The target is a STAS/SEC14 domain-containing protein from Burkholderiales.

Target sequence: MNEQVWVECVGDLIVARMRGTVSAQVLQDCQERVVTLARDSGRERVLYDALEMDPPSVDLTFEQRKLDAALGGLRLRRAIVVPNSRLAYLARLAFGEGEYRVFYSDMVAAVKWLSGSLPGV

Starting minibinder sequence: MASREELREIIEEARRRLRALRGSRAAGDPRDRARIYLILLLQVAAERGLMDELEEFLRREWRKVR

Computed backbone of the complex, before any changes:
Amino acid sequence: MNEQVWVECVGDLIVARMRGTVSAQVLQDCQERVVTLARDSGRERVLYDALEMDPPSVDLTFEQRKLDAALGGLRLRRAIVVPNSRLAYLARLAFGEGEYRVFYSDMVAAVKWLSGSLPGV
Amino acid sequence: MASREELREIIEEARRRLRALRGSRAAGDPRDRARIYLILLLQVAAERGLMDELEEFLRREWRKVR
């Protein structure tokens, strides 16, 4: 990963931070890293931090949807933090199934929701 | 009020965890470091059942910085 994407475990969360313009290849690499960390560590909670991300194209948004659908048997609770309503709309296109929630510039609410004692399903 | 000492303890534990993270220690981007610190504060508060107290403190202080 380069400066555009940073993926790391922070406590019991997998944090994927996106900044600037993100290509389809970088997005694929990010998702592969998230999946690898989830499988290797047993973490089930992911924070996608898109606060500094440039607006992606609709085509890139659907690429993320395909990557998210390919999670298969992994049950990941995903919080997506976005800076505005346009990126919120695109995030809802990008994450269609399973447990996810979009937060407007509200990192506190996102981490609070991820930290809840609700295993989800 | 009753949470002042508890907030200090949360802050100190979050700072300890931040120092223990190899990828974010001395060479990390200050914006990434600040974001990781916020996440760690929230995690420590959640573990201690003090999330409401920390959230109120951050809403007051964090809004001024954002």
């Amino acid at each position: 990963m380069n400066e555009q994407v940073w993926v790391e475990c922070v406590g019991d969360l997998i944090v994927a931070r996106m900044r600037g313009t993100v290509s389809a290849q970088v997005l694929q690499d990010c998702q592969e890293r998230v999946v690898t960390l989830a499988r290797d560590s047993g973490r089930e909670r992911v924070l996608y931090d898109a606060l500094e991300m440039d607006p992606p194209s609709v085509d890139l948004t659907f690429e993320q949807r395909k990557l998210d659908a390919a999670l298969g048997g992994l049950r990941l609770r995903r919080a997506i933090v976005v800076p505005n309503s346009r990126l919120a709309y695109l995030a809802r296109l990008a994450f269609g199934e399973g447990e996810y929630r979009v937060f407007y510039s509200d990192m506190v609410a996102a981490v609070k929701w991820l930290s809840g004692s609700l295993p989800g399903v | 009020m009753a949470s002042r000492e508890e907030l200090r303890e949360i802050i100190e534990e979050a700072r300890r965890r931040l120092r223990a993270l190899r990828g974010s220690r001395a060479a990390g981007d200050p914006r990434d470091r600040a974001r990781i610190y916020l996440i760690l504060l929230l995690q420590v508060a959640a573990e201690r059942g003090l999330m409401d107290e920390l959230e109120e403190f951050l809403r007051r202080e964090w809004r001024k910085v954002r």

Every structure and outcome here is a computational prediction, with no experimental confirmation.

If L40F and M51F go into the binder, is the complex predicted to be more or less stable?

Result: More stable. In helix 2, F40 rests against target V10, as the leucine does. In helix 3, methionine 51 reaches only target K112, whereas F51 also meets V108. The broad ring may cover this nonpolar patch better, though the two mutations share the credit. This design becomes the baseline.

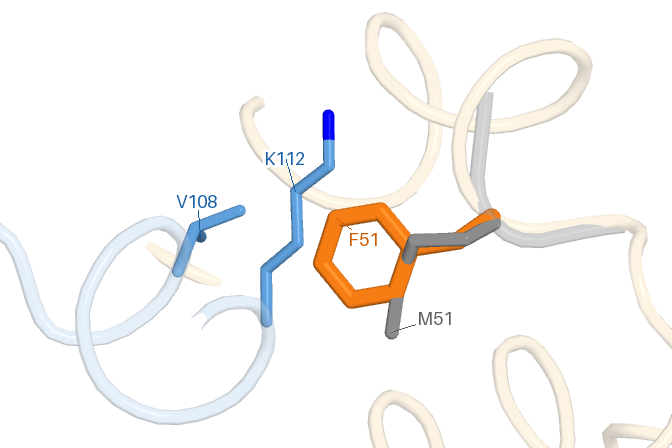
M51F beside target V108 and K112, with the old side chain in gray, the new one in orange and target residues in blue. Only one of the repeated predictions is pictured each time, with dashes for its possible hydrogen bonds; the discussion ignores those that don't recur across predictions.

Suppose you could order the R25P, R31K variant. Is it predicted to bind better or worse than the baseline?

Result: Worse. Proline at loop position 25 gives up a faint touch on target E8. In helix 2, K31 keeps the salt bridge to target E52 and avoids the arginine's closeness to the like-charged target R19. These contacts do not explain the drop.

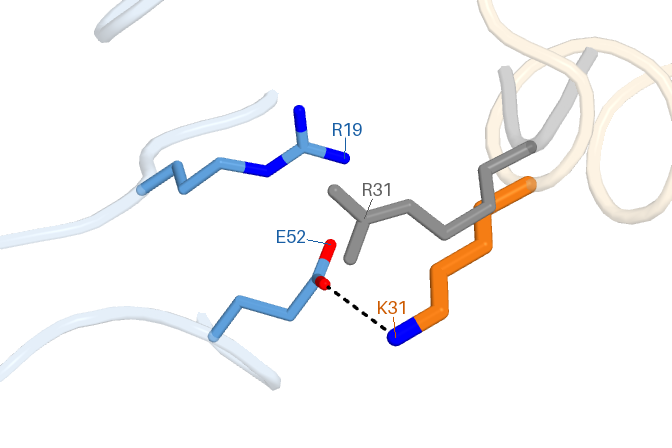
R31K with target R19 and E52.

Claim: the R35K, Q43N variant is a better predicted binder than the baseline. Agree or disagree?

Result: Disagree; it is modelled as far worse. Both mutations lie in helix 2. K35 retains the salt bridges to target D49 and E52 but loses the arginine's packing against L51 and E52. Q43 hydrogen-bonds to target D12 and the V10 backbone, and asparagine, one carbon shorter, makes neither bond. Reach probably matters as well as charge and polarity.

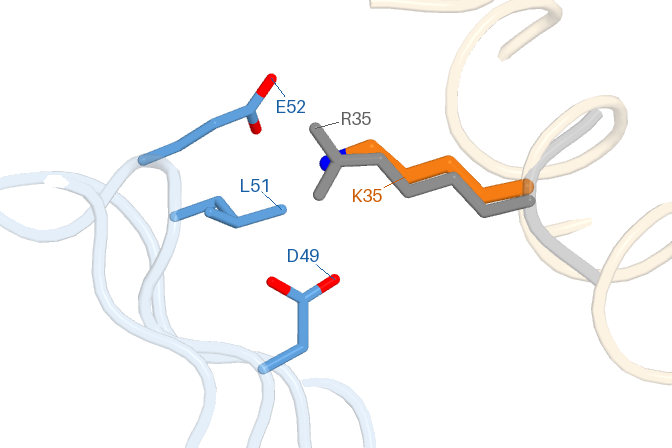
R35K with target D49, L51 and E52.

What are D29E and F51Y likely to do to binding?

Result: Likely diminish it. The binder's loop residue D29 pairs with target R19 and touches M1, while the longer glutamate finds no lasting partner. Y51 keeps the ring's contacts and adds a hydrogen bond to the target V108 backbone. However, binder D32 loses target W6, and binder R35 loses its bridge to target D49. These losses may outweigh the new bond.

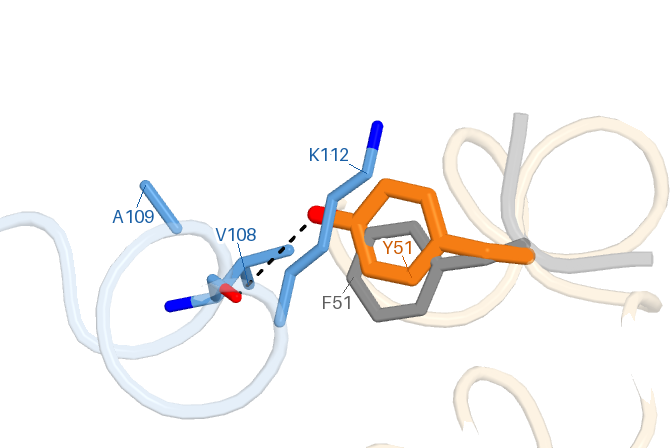
F51Y with target V108, A109 and K112.

Now introduce R25P and G28R. What happens to predicted binding?

Result: It increases. P25 grazes target W6 instead of E8, and position 28 makes no consistent contact as either glycine or arginine. Nearby, binder A26 settles against target E8, while binder I36 leaves target V10. Adding proline and removing glycine both restrict a backbone, so the loop may be better shaped, but direct contacts do not account for the gain. Both mutations join the baseline.

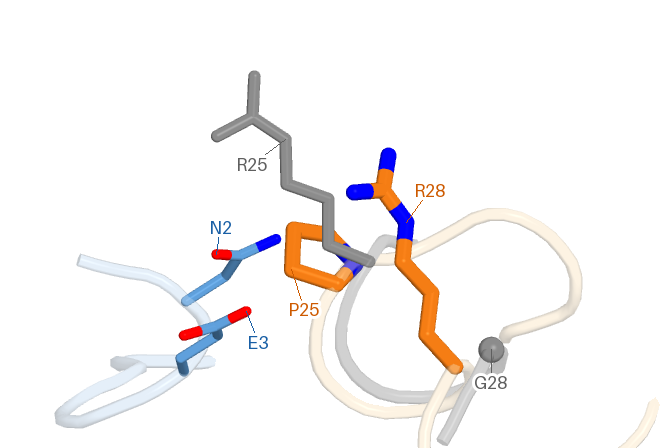
R25P and G28R with target N2 and E3.

With S3T and L42M in the binder, is the modelled complex more or less stable?

Result: Less stable. Position 3, near the binder's N-terminus, stays off the target. L42 in helix 2 lies against target M107, V108 and V111, and methionine keeps only the two valines. Binder L38 also loses target M107, and binder I39 loses target L47. Branched leucine may fit this hydrophobic surface more snugly than flexible methionine.

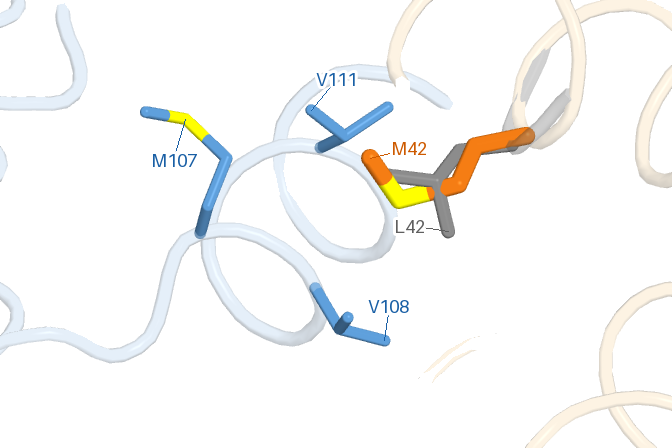
L42M with target M107, V108 and V111.

Would the E12A, R31K variant be expected to bind better or worse than the baseline?

Result: Neither; it is about the same. Binder position 12, in helix 1, has no regular target contact before or after. K31 again preserves the bridge to target E52, suggesting that either positive side chain can serve here. The baseline stays as it is.

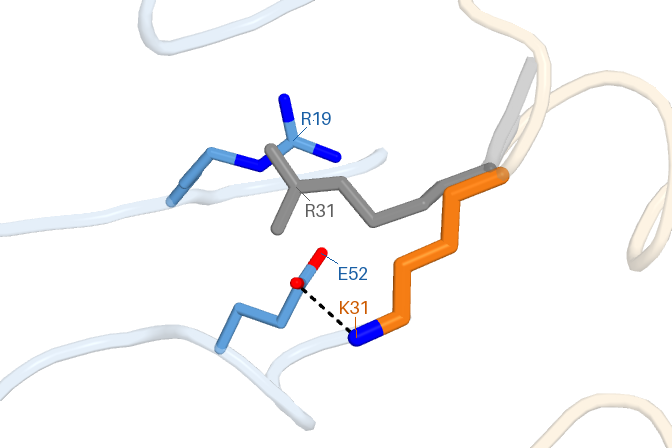
R31K with target R19 and E52.

Claim: A26G with W62F improves predicted binding. Agree or disagree?

Result: Disagree; the prediction is far worse. W62 in helix 3 lies against target L51, M107 and V108 and hydrogen-bonds to the S105 backbone. Phenylalanine is smaller, lacks the indole NH and keeps none of these contacts. In the loop, glycine also surrenders most of A26's contact with target W6 and E8, so either mutation could contribute.

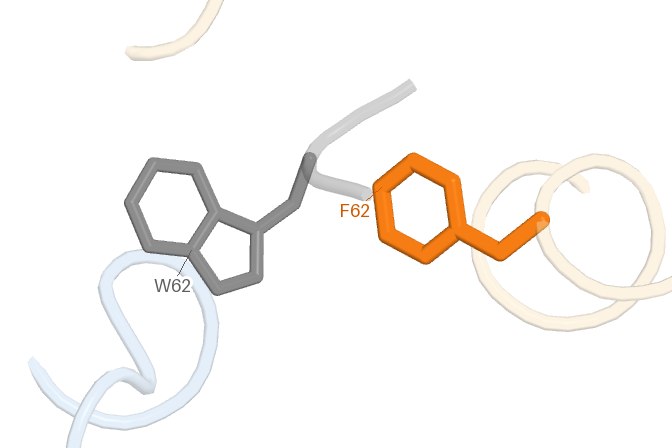
W62F, with the old binder laid onto the new pose and no target residue near enough to draw.

What are F40L and F51M likely to do to binding?

Result: Likely diminish it greatly. These mutations restore the starting residues. L40 still touches target V10, but M51 lets go of target V108, and binder R59 loses target D106 and V108. The phenylalanine pair evidently still matters with the altered loop, although their separate contributions remain unknown.

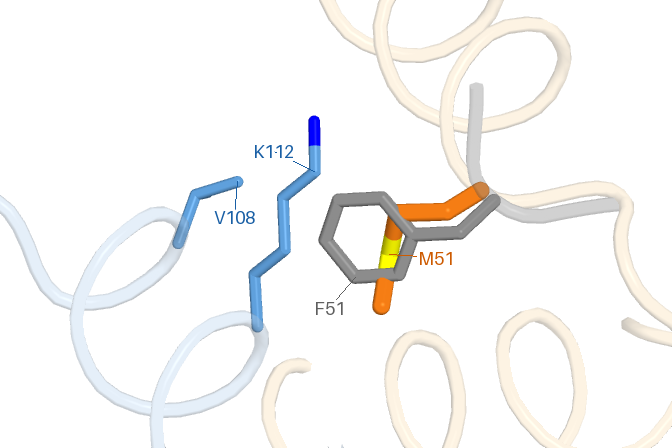
F51M with target V108 and K112.

Suppose we introduce R31I and W62Y. What happens to binding in the model?

Result: It decreases. Uncharged I31 cannot form the salt bridge to target E52. Y62, like phenylalanine, holds none of the tryptophan's contacts, despite having a hydrogen-bond donor. The size and shape of the indole seem important, though the lost charge could also explain the decline.

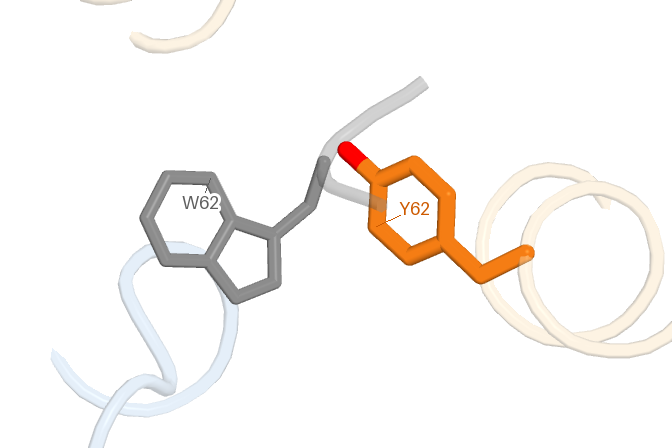
W62Y, with the old binder superposed on the new pose and no target residue close enough to show.

If F51W and E55A go into helix 3, is the predicted complex more or less stable?

Result: Much less stable. W51 keeps target K112 but trades V108 for V111, and A55 drops the glutamate's slight contact with K112. Binder I39, L42 and W62 each lose a contact too. The larger ring may disturb how the helices sit, although removing a negative charge near the target lysine could also hurt.

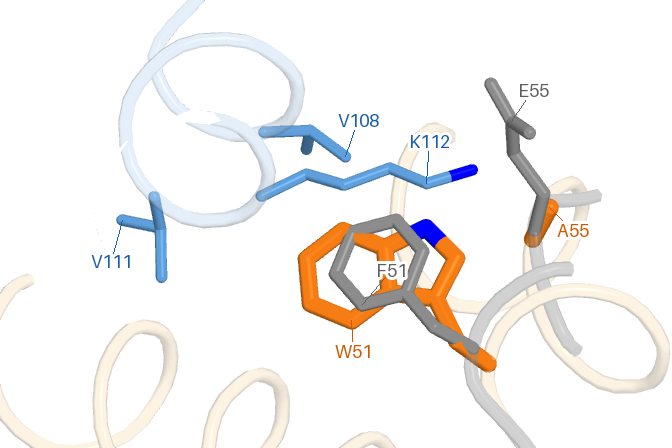
F51W and E55A with target V108, V111 and K112.

Consider ordering the I36F, F51Y variant. Is its predicted binding better or worse than the baseline's?

Result: Far worse. In helix 2, I36 leans on target W6, whereas F36 meets E8 and V10 instead. Y51 adds hydrogen bonds to the target backbone at V108 and K112, yet binder D32 again loses target W6. Both Y51 designs fall short, so extra hydrogen bonds are no guarantee, though neither design tests tyrosine alone.

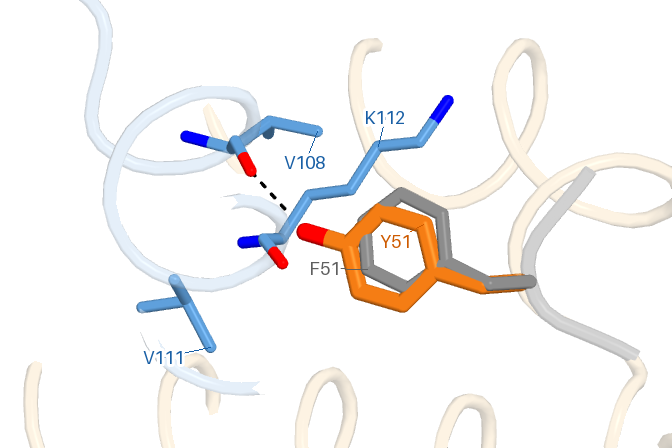
F51Y with target V108, V111 and K112.

Claim: the R35E, I36R variant is expected to outdo the baseline. Agree or disagree?

Result: Disagree; it is predicted to bind far worse. R35 bridges target D49 and E52 and lies along L51 and M107. E35 gives all this up, pairing with target R17 while sitting near the negative D49. R36 bridges to target E8 but leaves W6. The new ion pairs apparently cannot replace the old combination of matched charges and packing.

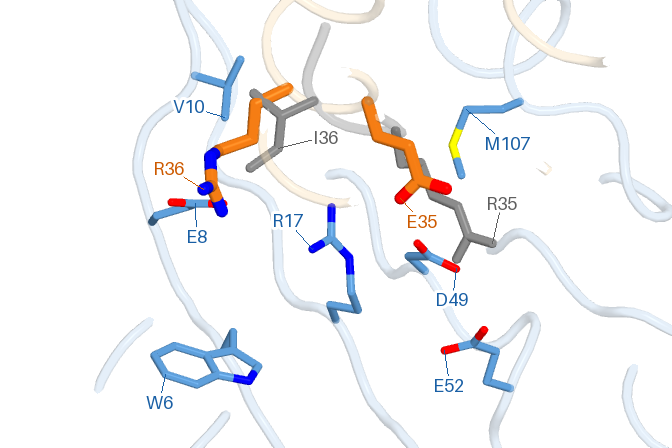
R35E and I36R with target W6, E8, V10, R17, D49, E52 and M107.

What are L38A and L58Y likely to do to binding?

Result: Likely diminish it sharply. Alanine in helix 2 is too short to keep L38's contact with target M107. In helix 3, Y58 sits more fully against target V108 than leucine does, but binder R35, I39 and L42 each lose packing. Added bulk at one spot seems not to repair a gap at another, and may itself crowd the helices.

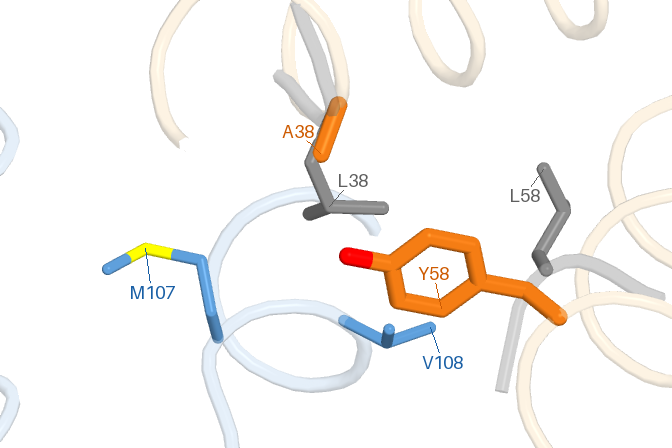
L38A and L58Y with target M107 and V108.

Now try A26T and I39E. What happens to predicted binding?

Result: It decreases greatly. I39 in helix 2 nestles among target V10, L47 and M107. Of these, E39 keeps only L47, and its new bridge to target R17 comes with a like charge nearby at D49. Placing a carboxylate among nonpolar groups is probably costly. T26 also loses the alanine's contacts with target W6 and E8.

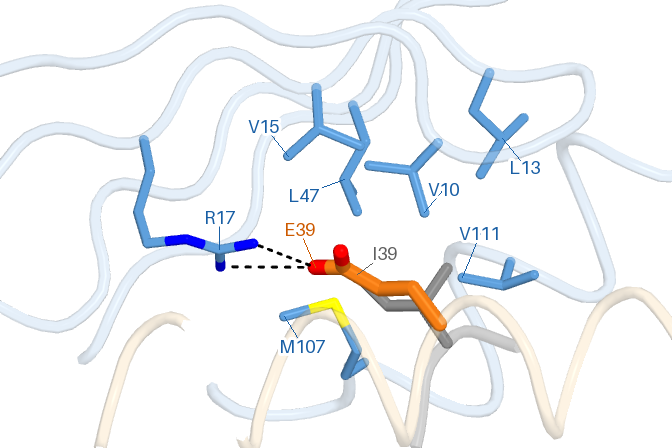
I39E with target V10, L13, V15, R17, L47, M107 and V111.

With I39E and F40M in the binder, is the computed complex more or less stable?

Result: Much less stable. M40 maintains contact with target V10. E39 touches target L47 and M107 this time, but again loses V10 and sits near D49 while bridging to R17. Two large drops with different partner mutations point toward glutamate 39 as a liability.

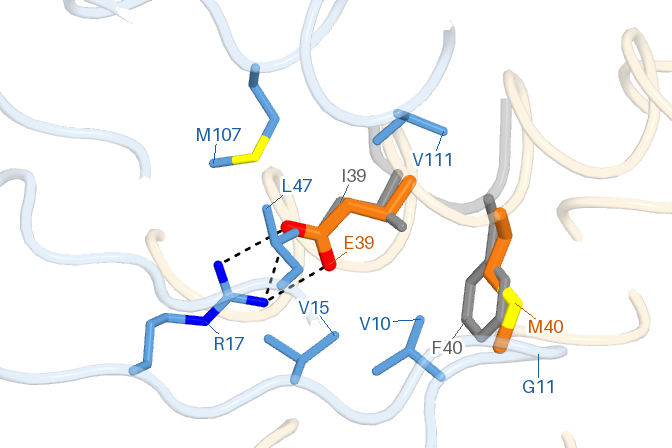
I39E and F40M with target V10, G11, V15, R17, L47, M107 and V111.

Is the A26K, I39H variant predicted to bind better or worse than the baseline?

Result: Far worse. K26 loses target W6 and E8. H39 hydrogen-bonds to target D49 and touches V15 and M107, but abandons V10 and L47. Like glutamate, histidine finds a polar partner while giving up some of isoleucine's hydrophobic fit, which may explain part of the loss.

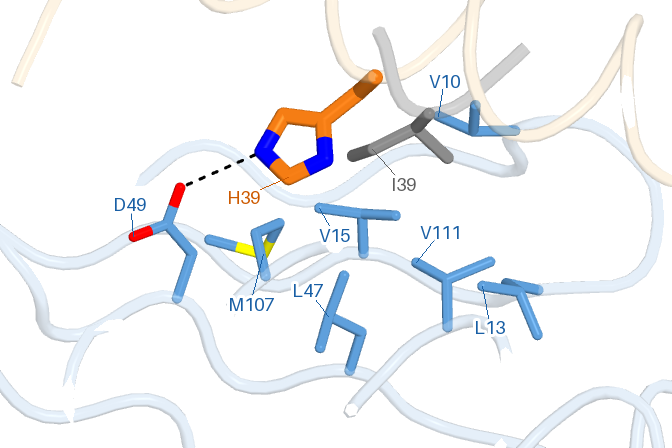
I39H with target V10, L13, V15, L47, D49, M107 and V111.

The best design overall carries R25P, G28R, L40F and M51F, and is predicted to bind far better than the starting binder, with a confidently modelled interface.

Final sequence: MASREELREIIEEARRRLRALRGSPAARDPRDRARIYLIFLLQVAAERGLFDELEEFLRREWRKVR

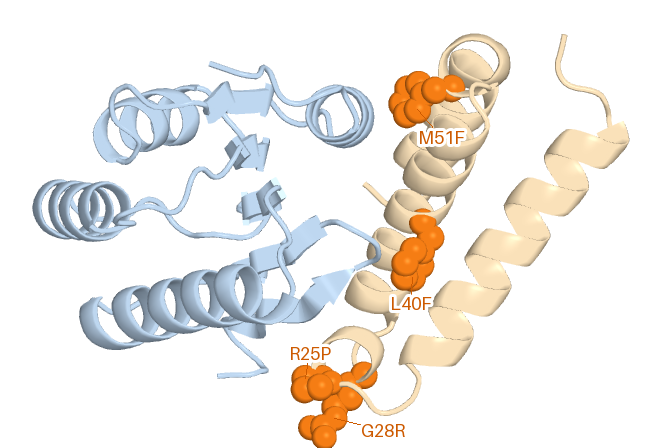
The whole final complex, with the target in pale blue, the binder in pale orange and side chains that differ from the start as orange spheres.

What does this target want from a binder? The predictions favor a hydrophobic center, with binder L38, I39 and L42 covering target V10, L47, M107, V108 and V111, and I36 against target W6. They favor phenylalanine at 40 and 51, facing target V10 and V108/K112 respectively, and tryptophan at 62, which combines broad packing with a backbone hydrogen bond.

Around that center, they favor binder R35 for target D49 and E52, arginine or lysine at 31 for target E52, and Q43 for target D12 and the V10 backbone. The best design also sets binder D29 and D32 against target R19, D52 against target K112 and R59 against target D106. Its loop works best with P25 and R28 together and a small alanine at 26.

Because every design changes two positions, single-residue lessons remain inferences. Still, the predictions argue against polar residues at 39, charge reversal at 35, shorter side chains at 38 and 43, smaller rings at 62, larger rings at 51, and trading established packing for a new hydrogen bond or salt bridge.